Mutations in a nanobody modelled against RNA 2',3'-cyclic phosphodiesterase

Target, RNA 2',3'-cyclic phosphodiesterase from Chloroflexota: MNLRLFIAVELPEEWLAALARVQEALRVAGLDALRWTRPEGIHLTLKFLGEVPEERLAEVVQAMTRAAARARPFTLRLGQLGAFGGPQRPRVLWAGVEGELEALTRLWRALEAEVRPLGFPPERDTLAPHLTLARVPEPAQREVAGRLANVLPRVALPELPPLDVAAIALMRSLLSPGGARYQRLAVAPLARNSS

Starting nanobody, numbered sequentially: EVQLVESGGGLVQPGGSLRLSCVGSGRDFSYNPEGWYRQAPGQEPEFLARILRDGETEYADSVKGRFTISRDLAKSTVYLQMDYLKPEDTAVYYCNAPLLGDPDSAWGQGTQVTVSS

Predicted structure:
Amino acid sequence: MNLRLFIAVELPEEWLAALARVQEALRVAGLDALRWTRPEGIHLTLKFLGEVPEERLAEVVQAMTRAAARARPFTLRLGQLGAFGGPQRPRVLWAGVEGELEALTRLWRALEAEVRPLGFPPERDTLAPHLTLARVPEPAQREVAGRLANVLPRVALPELPPLDVAAIALMRSLLSPGGARYQRLAVAPLARNSS
Amino acid sequence: EVQLVESGGGLVQPGGSLRLSCVGSGRDFSYNPEGWYRQAPGQEPEFLARILRDGETEYADSVKGRFTISRDLAKSTVYLQMDYLKPEDTAVYYCNAPLLGDPDSAWGQGTQVTVSS
């Protein structure tokens, strides 16, 4: 059986709860025709692997573990809200991340290096880190485009403690018309600092 | 950037057949519709069938032997042939196209299938 796999940084409950409130604030402010990410599923994707035969799961976990061992823990902060897509065709509404972005990039590059020999080549030259909040259905894109400039500045970002990135996770995506659900299959801790 | 449109739903008697179509359109024709799901009122969505890029097919046990997925890559279309329909097959049927490089998927608006005597 094939599993739809990706590797991500998971968020703590305080972050998930705060981002759910951001989603609700965006909905109330006039963006109510979106496909919202389930709050418990909000994450920072590092690598999408696609459809992978279940018998290959162990080699993927080992590669992820080797990549994680090459990185030290670091912190991120919640960044600004934004959207991907063209000015008239927004596709994804997201919250950004800030902080130790060079460390995040090094982790991502280590991961790419470990999974490339397994047949998972890089899809891009750089990481564009973000926390997906919603997707814009194609019929709604023009209407949403007309509202973004008014809505985004009106939504206050929550105060959150720094996001401590100390592990990455192998996730299974379970697709659903009501929003994807995610199942954690494995966790790989980052390397500890020597004292 | 993928728009998906389902068609072929309708009212049919038990034991009957329907053929659903899902046409993908957009700027990137390398993305084709891949699979079918359904949702009845008050129930969770259910995976039915998919046809992967390499042509491998997968079916839910609930429809194996009665439903057949196929595709026409030149038309960016996926089909679901549904035979021996039962009242419990009544639902809105959705097609999907998984997003490239993303754990999520694009979805159509759905087509109603009603199996009633």

All structures and changes in binding were computed, and none was checked experimentally.

1. The starting nanobody, as the initial working design, was mutated R to Y at position 27 (CDR1), R to K at 50 (CDR2) and D to G at 104 (CDR3). R27 had lain against the like-charged target R89, R50 had formed a salt bridge with target E51, and D104 had paired with target R135 and hydrogen-bonded through its backbone to target R4. Predicted binding was much weaker, and the mutations were dropped. No reliable complex emerged. Glycine may have cost both an ion pair and loop rigidity, although its effect was not isolated.

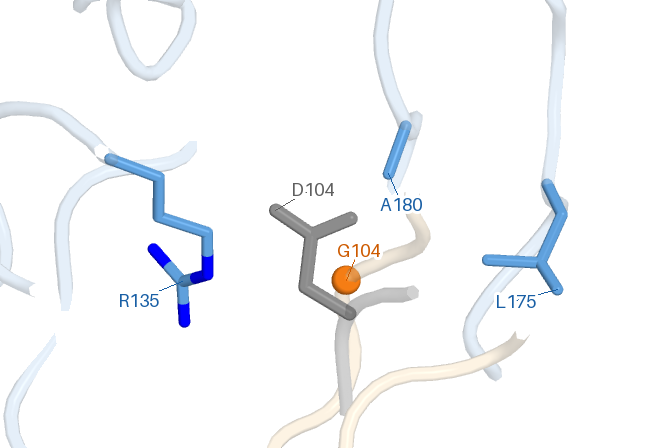
D104G near target R135, L175 and A180, with the old side chain gray, the new residue orange and target residues blue. The close-ups each come from a single predicted structure, whose polar contacts are dashed; the text follows the consensus of the predictions, so the two can differ.

2. This trial changed L to R at position 52, E to N at 56 and P to Y at 103. In CDR2, L52 had touched target E51 and E56 had hydrogen-bonded to target N2. P103 had rested on target F6 and F48, with backbone hydrogen bonds to target R4 and S173. The calculation strongly disfavored the variant, which was discarded. Its placement was uncertain, but tyrosine plausibly fitted poorly where the compact proline ring had sat.

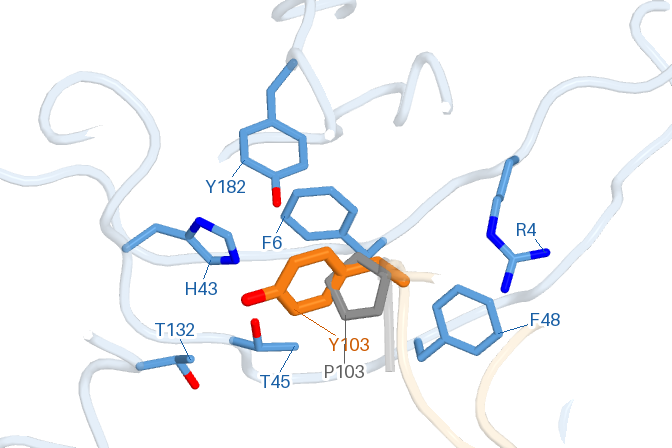
P103Y with target R4, F6, F48 and Y182.

3. The mutations were R to L at position 50, E to M at 58 and D to V at 102. R50 had paired with target E51 and E58 had hydrogen-bonded to target N2, while D102 had engaged target R135 by charge and target R4 through its backbone. The modelled interface deteriorated sharply, so the working design stayed. No dependable pose was found, perhaps because hydrophobic side chains left these polar target residues without partners.

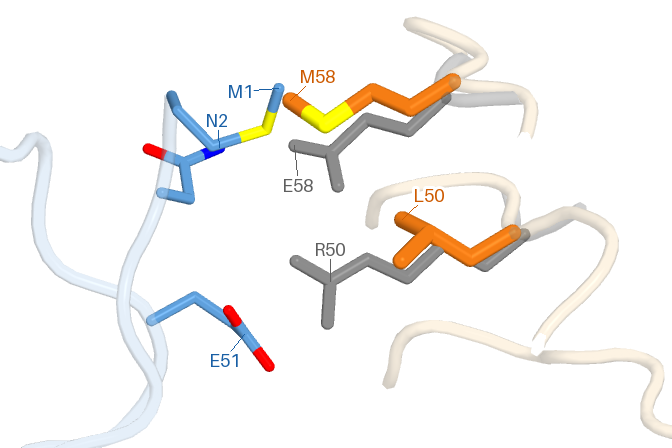
R50L and E58M, overlaid on the starting pose, with target M1, N2 and E51.

4. Neighboring CDR3 residues were changed: D to N at position 102, P to H at 103 and D to E at 104. The aspartates had both paired with target R135, flanking the proline on target F6 and F48. The variant came out far behind in the prediction and was set aside. Although it could not be placed reliably, neutralizing 102 and replacing the proline may have disturbed charge pairing and loop shape together.

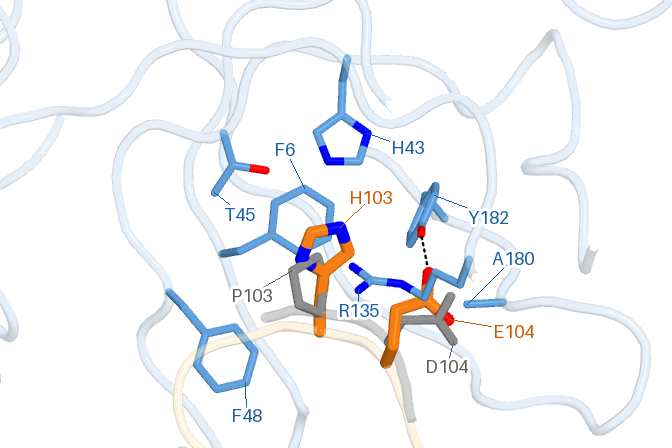
P103H and D104E with target F6, F48, R135 and Y182.

5. Next came R to E at position 27, L to Y at 99 and S to A at 105. R27 had adjoined target R89. In CDR3, L99 had leaned on target R135 and made a backbone hydrogen bond to target R4, and S105 had touched target L175. The mutations were predicted to improve binding, and all entered the working design. E27 and Y99 kept their predecessors' contacts, and A105 added a backbone hydrogen bond to target R35, although binder E1 lost its salt bridge to target R91. An aromatic ring can lie well against arginine, and alanine suits a leucine neighbor, but no single mutation could be credited.

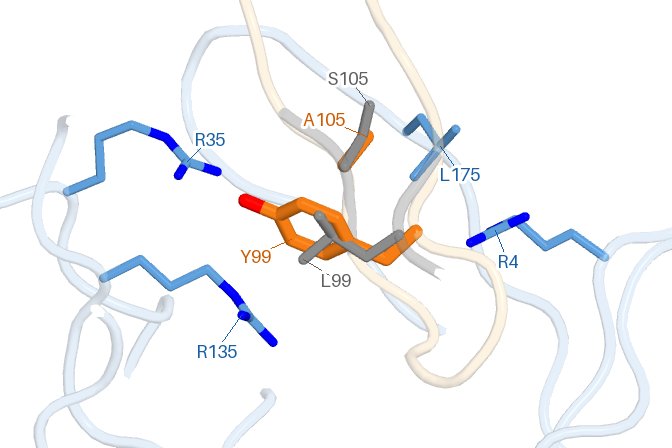
L99Y and S105A with target R4, R35, R135 and L175.

6. The working design received E to S at position 58, Y to E at 99 and D to Q at 104. E58 had only grazed target M1 and N2, whereas Y99 and D104 had both contacted target R4 and R135. Predicted binding fell steeply, and nothing was retained. The complex was poorly defined. An acid at 99 apparently could not make up for losing the ring there and the charge at 104.

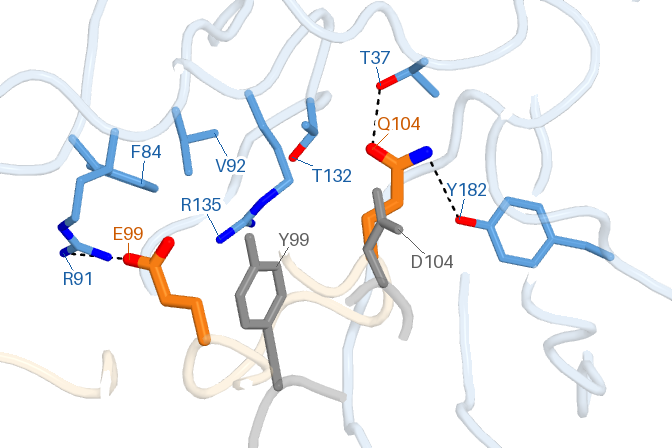
D104Q and Y99E with target R91, R135 and Y182.

7. This trial introduced Y to G at position 99, P to G at 103 and A to K at 105. Y99 had lain along target R135, P103 against target F6, F48 and Y182, and A105 beside target L175. The set was heavily disfavored by the calculation and rejected. No trustworthy pose resulted. The glycines probably removed contact surface and loosened CDR3, while lysine brought positive charge toward an arginine-rich site.

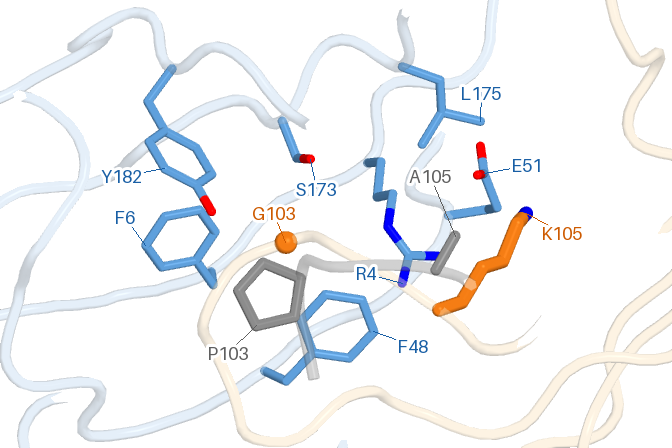
P103G and A105K with target R4, F6, F48, L175 and Y182.

8. The mutations were E to M at position 34 (CDR1), Y to I at 99 and D to E at 102. E34 had sat near the like-charged target E51, and Y99 and D102 had each contacted target R4 and R135. The variant came out behind in the prediction and was not kept. M34 made no stable contact, and E102 preserved the aspartate's interactions. I99 still touched target R135 but lost the backbone bond to target R4, and binder R50 and P98 also lost contacts. The β-branched isoleucine may have shifted the loop.

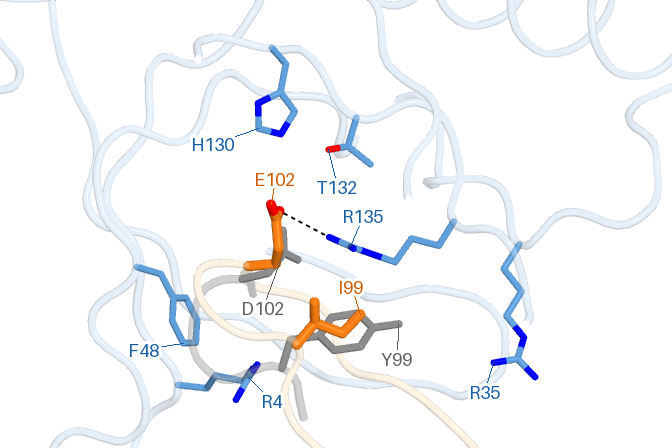
D102E and Y99I with target R4, R35, F48 and R135.

9. Side chains were shortened by E to G at position 27, E to S at 56 and L to S at 100. E27 had touched target R89, while E56 had merely brushed target N2, and L100 target F48 and E123. Predicted binding was essentially unchanged, and the working design stood. None of the new residues held a contact, suggesting that these positions contributed little.

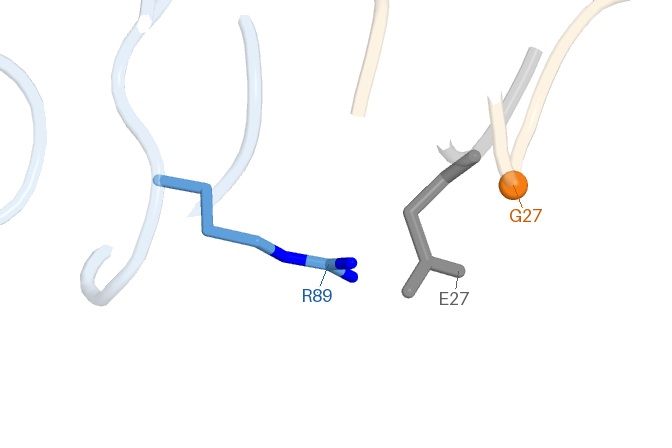
E27G beside target R89.

10. CDR3 was mutated Y to T at position 99, G to A at 101 and P to L at 103. Y99 had contacted target R4 and R135, G101 had skimmed target F48 and E123, and P103 had occupied the target's aromatic patch. The changes were predicted to impair binding severely and were abandoned. The pose was unresolved. Leucine's hydrophobicity did not rescue the variant, hinting that proline's shape and backbone constraint mattered.

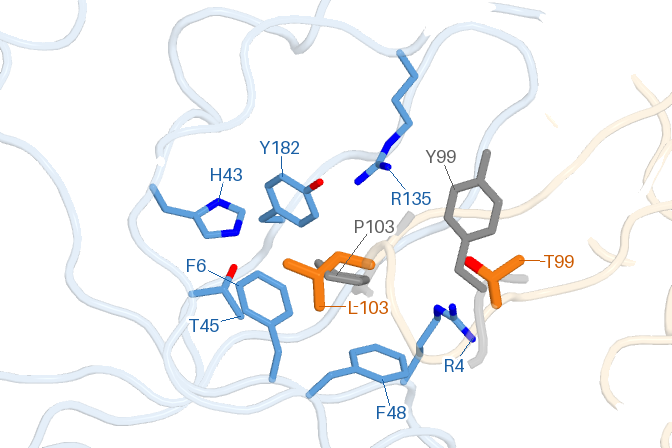
P103L and Y99T with target R4, F6, F48, R135 and Y182.

11. This trial combined E to K at position 27, P to V at 98 and A to M at 105. E27 had adjoined target R89, and P98 and A105 had both touched target L175. The modelled interface deteriorated greatly, leaving the working design in place. No credible complex formed. As with lysine earlier, a long side chain at 105 may have lacked room beside target L175.

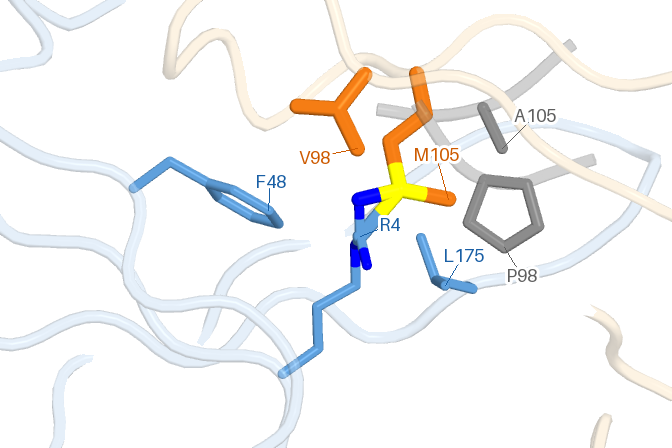
A105M and P98V with target R4, F48 and L175.

12. The mutations were G to K at position 26, E to N at 58 and Y to E at 99. G26 had made no lasting contact, E58 had lightly touched target M1 and N2, and Y99 had rested on target R135. Predicted binding was far weaker, and the set was dropped. No pose was dependable. Glutamate at 99 had again accompanied a large loss, so nonpolar surface there may matter more than charge, although position 58 also changed both times.

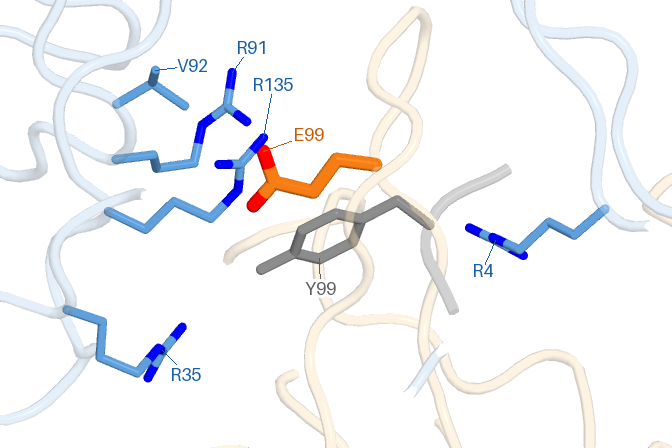
Y99E with target R4, R35, R91 and R135.

13. Next were G to V at position 26, E to D at 27 and Y to W at 99. G26 had been free of steady contacts, E27 had touched target R89, and Y99 had met target R4 and R135. The variant finished far behind in the prediction and was discarded. It could not be positioned with confidence. Tryptophan may have been too bulky, or CDR1 may have needed the glycine also replaced in the preceding trial.

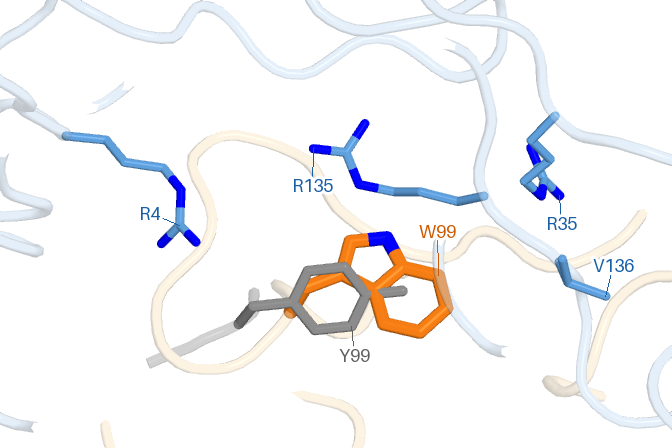
Y99W with target R4, R35, R135 and V136.

14. The working design was mutated E to M at position 34, Y to F at 99 and L to P at 100. E34 had been near target E51, Y99 against target R4 and R135, and L100 marginally against target F48 and E123. The calculation disfavored the combination, and it was not adopted. F99 kept the tyrosine's contacts, M34 and P100 made no stable ones, and binder P103 lost its backbone bond to target R4. A small loop rearrangement or the missing hydroxyl could have been responsible.

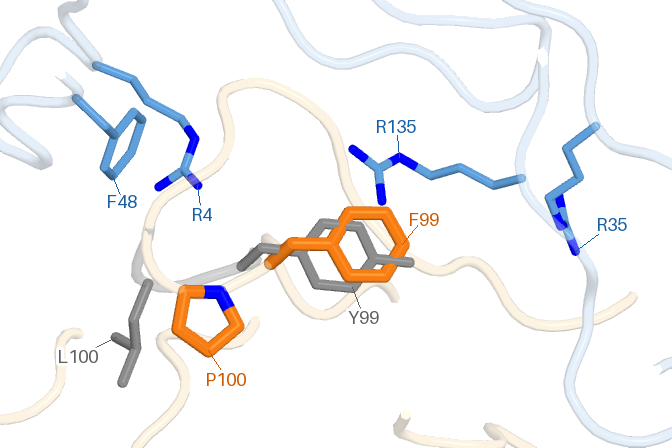
Y99F and L100P with target R4, R35, F48 and R135.

15. This trial changed S to G at position 30, P to E at 98 and D to E at 102. S30 had held no contact, P98 had touched target L175, and D102 had engaged target R4 and R135. The modelled interface improved, and this variant became the working design. E98 formed a salt bridge with target R4 despite lying near target E51, E102 kept the aspartate's interactions, and G30 made no steady contact. Binder E1 gained backbone bonds to target V136 and E138, and binder Q3 met target P139, while Y99 lost its backbone bond to target R4. The new ion pair was a plausible, though not isolated, contributor.

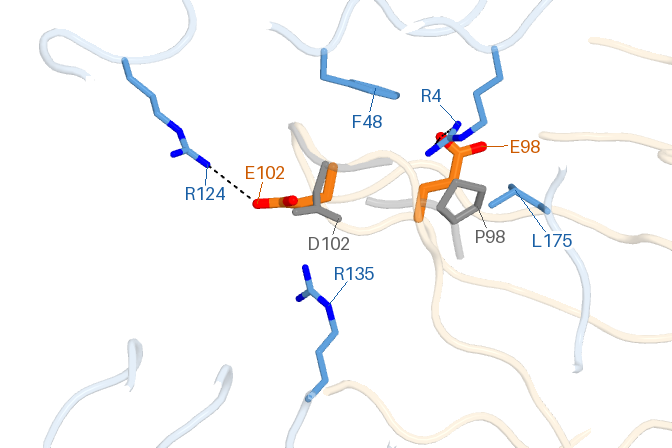
D102E and P98E with target R4, F48, R135 and L175.

16. The mutations were E to R at position 27, E to M at 34 and L to P at 100. E27 had by now formed a salt bridge with target R89, while E34 and L100 had no steady contacts. Predicted binding was stronger, and all were carried forward. R27 again faced the like-charged target R89, M34 and P100 gained no contacts, and salt bridges from binder D28 to target R91 and binder R50 to target E51 disappeared. The contacts did not explain the gain. M34 and P100 had been disfavored alongside F99, so their effect may depend on context.

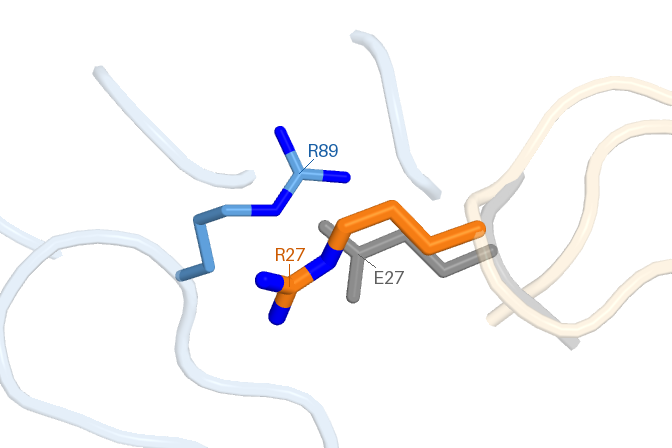
E27R beside target R89.

The best design overall came from trial 16: EVQLVESGGGLVQPGGSLRLSCVGSGRDFGYNPMGWYRQAPGQEPEFLARILRDGETEYADSVKGRFTISRDLAKSTVYLQMDYLKPEDTAVYYCNAEYPGEPDAAWGQGTQVTVSS

It differed from the start by S to G at position 30, E to M at 34, P to E at 98, L to Y at 99, L to P at 100, D to E at 102 and S to A at 105. It came out far ahead of the start in the prediction, with moderate confidence in its interface.

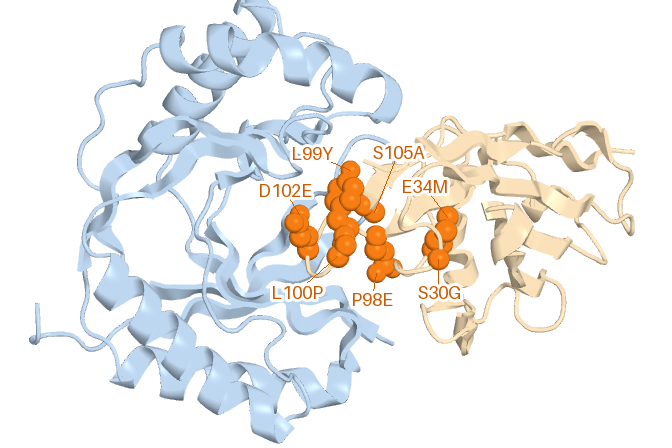
The final complex, with the target pale blue, the binder pale orange and side chains differing from the start as orange spheres.

The predictions favored an acidic CDR3 with a compact nonpolar center, though every trial changed several residues together. Target R4 and R135 were met by glutamates at binder positions 98 and 102, respectively, with Y99 lying on target R135 and hydrogen-bonding to target R35. Binder P103 fitted against target F6, F48 and Y182 and made backbone bonds to target R4 and S173. The small binder A105 and framework residues Y37, P45, Y94 and W107 covered target L175 to P177. Binder D104 also appeared worth keeping, although it finally touched only target A180. The calculations argued against replacing P103 or G26, neutralizing 102, lengthening 105, or placing small, acidic, β-branched or oversized residues at 99. Positions 27, 56 and 100 seemed more tolerant, and charge pairing with target R89 was not required for better predicted binding.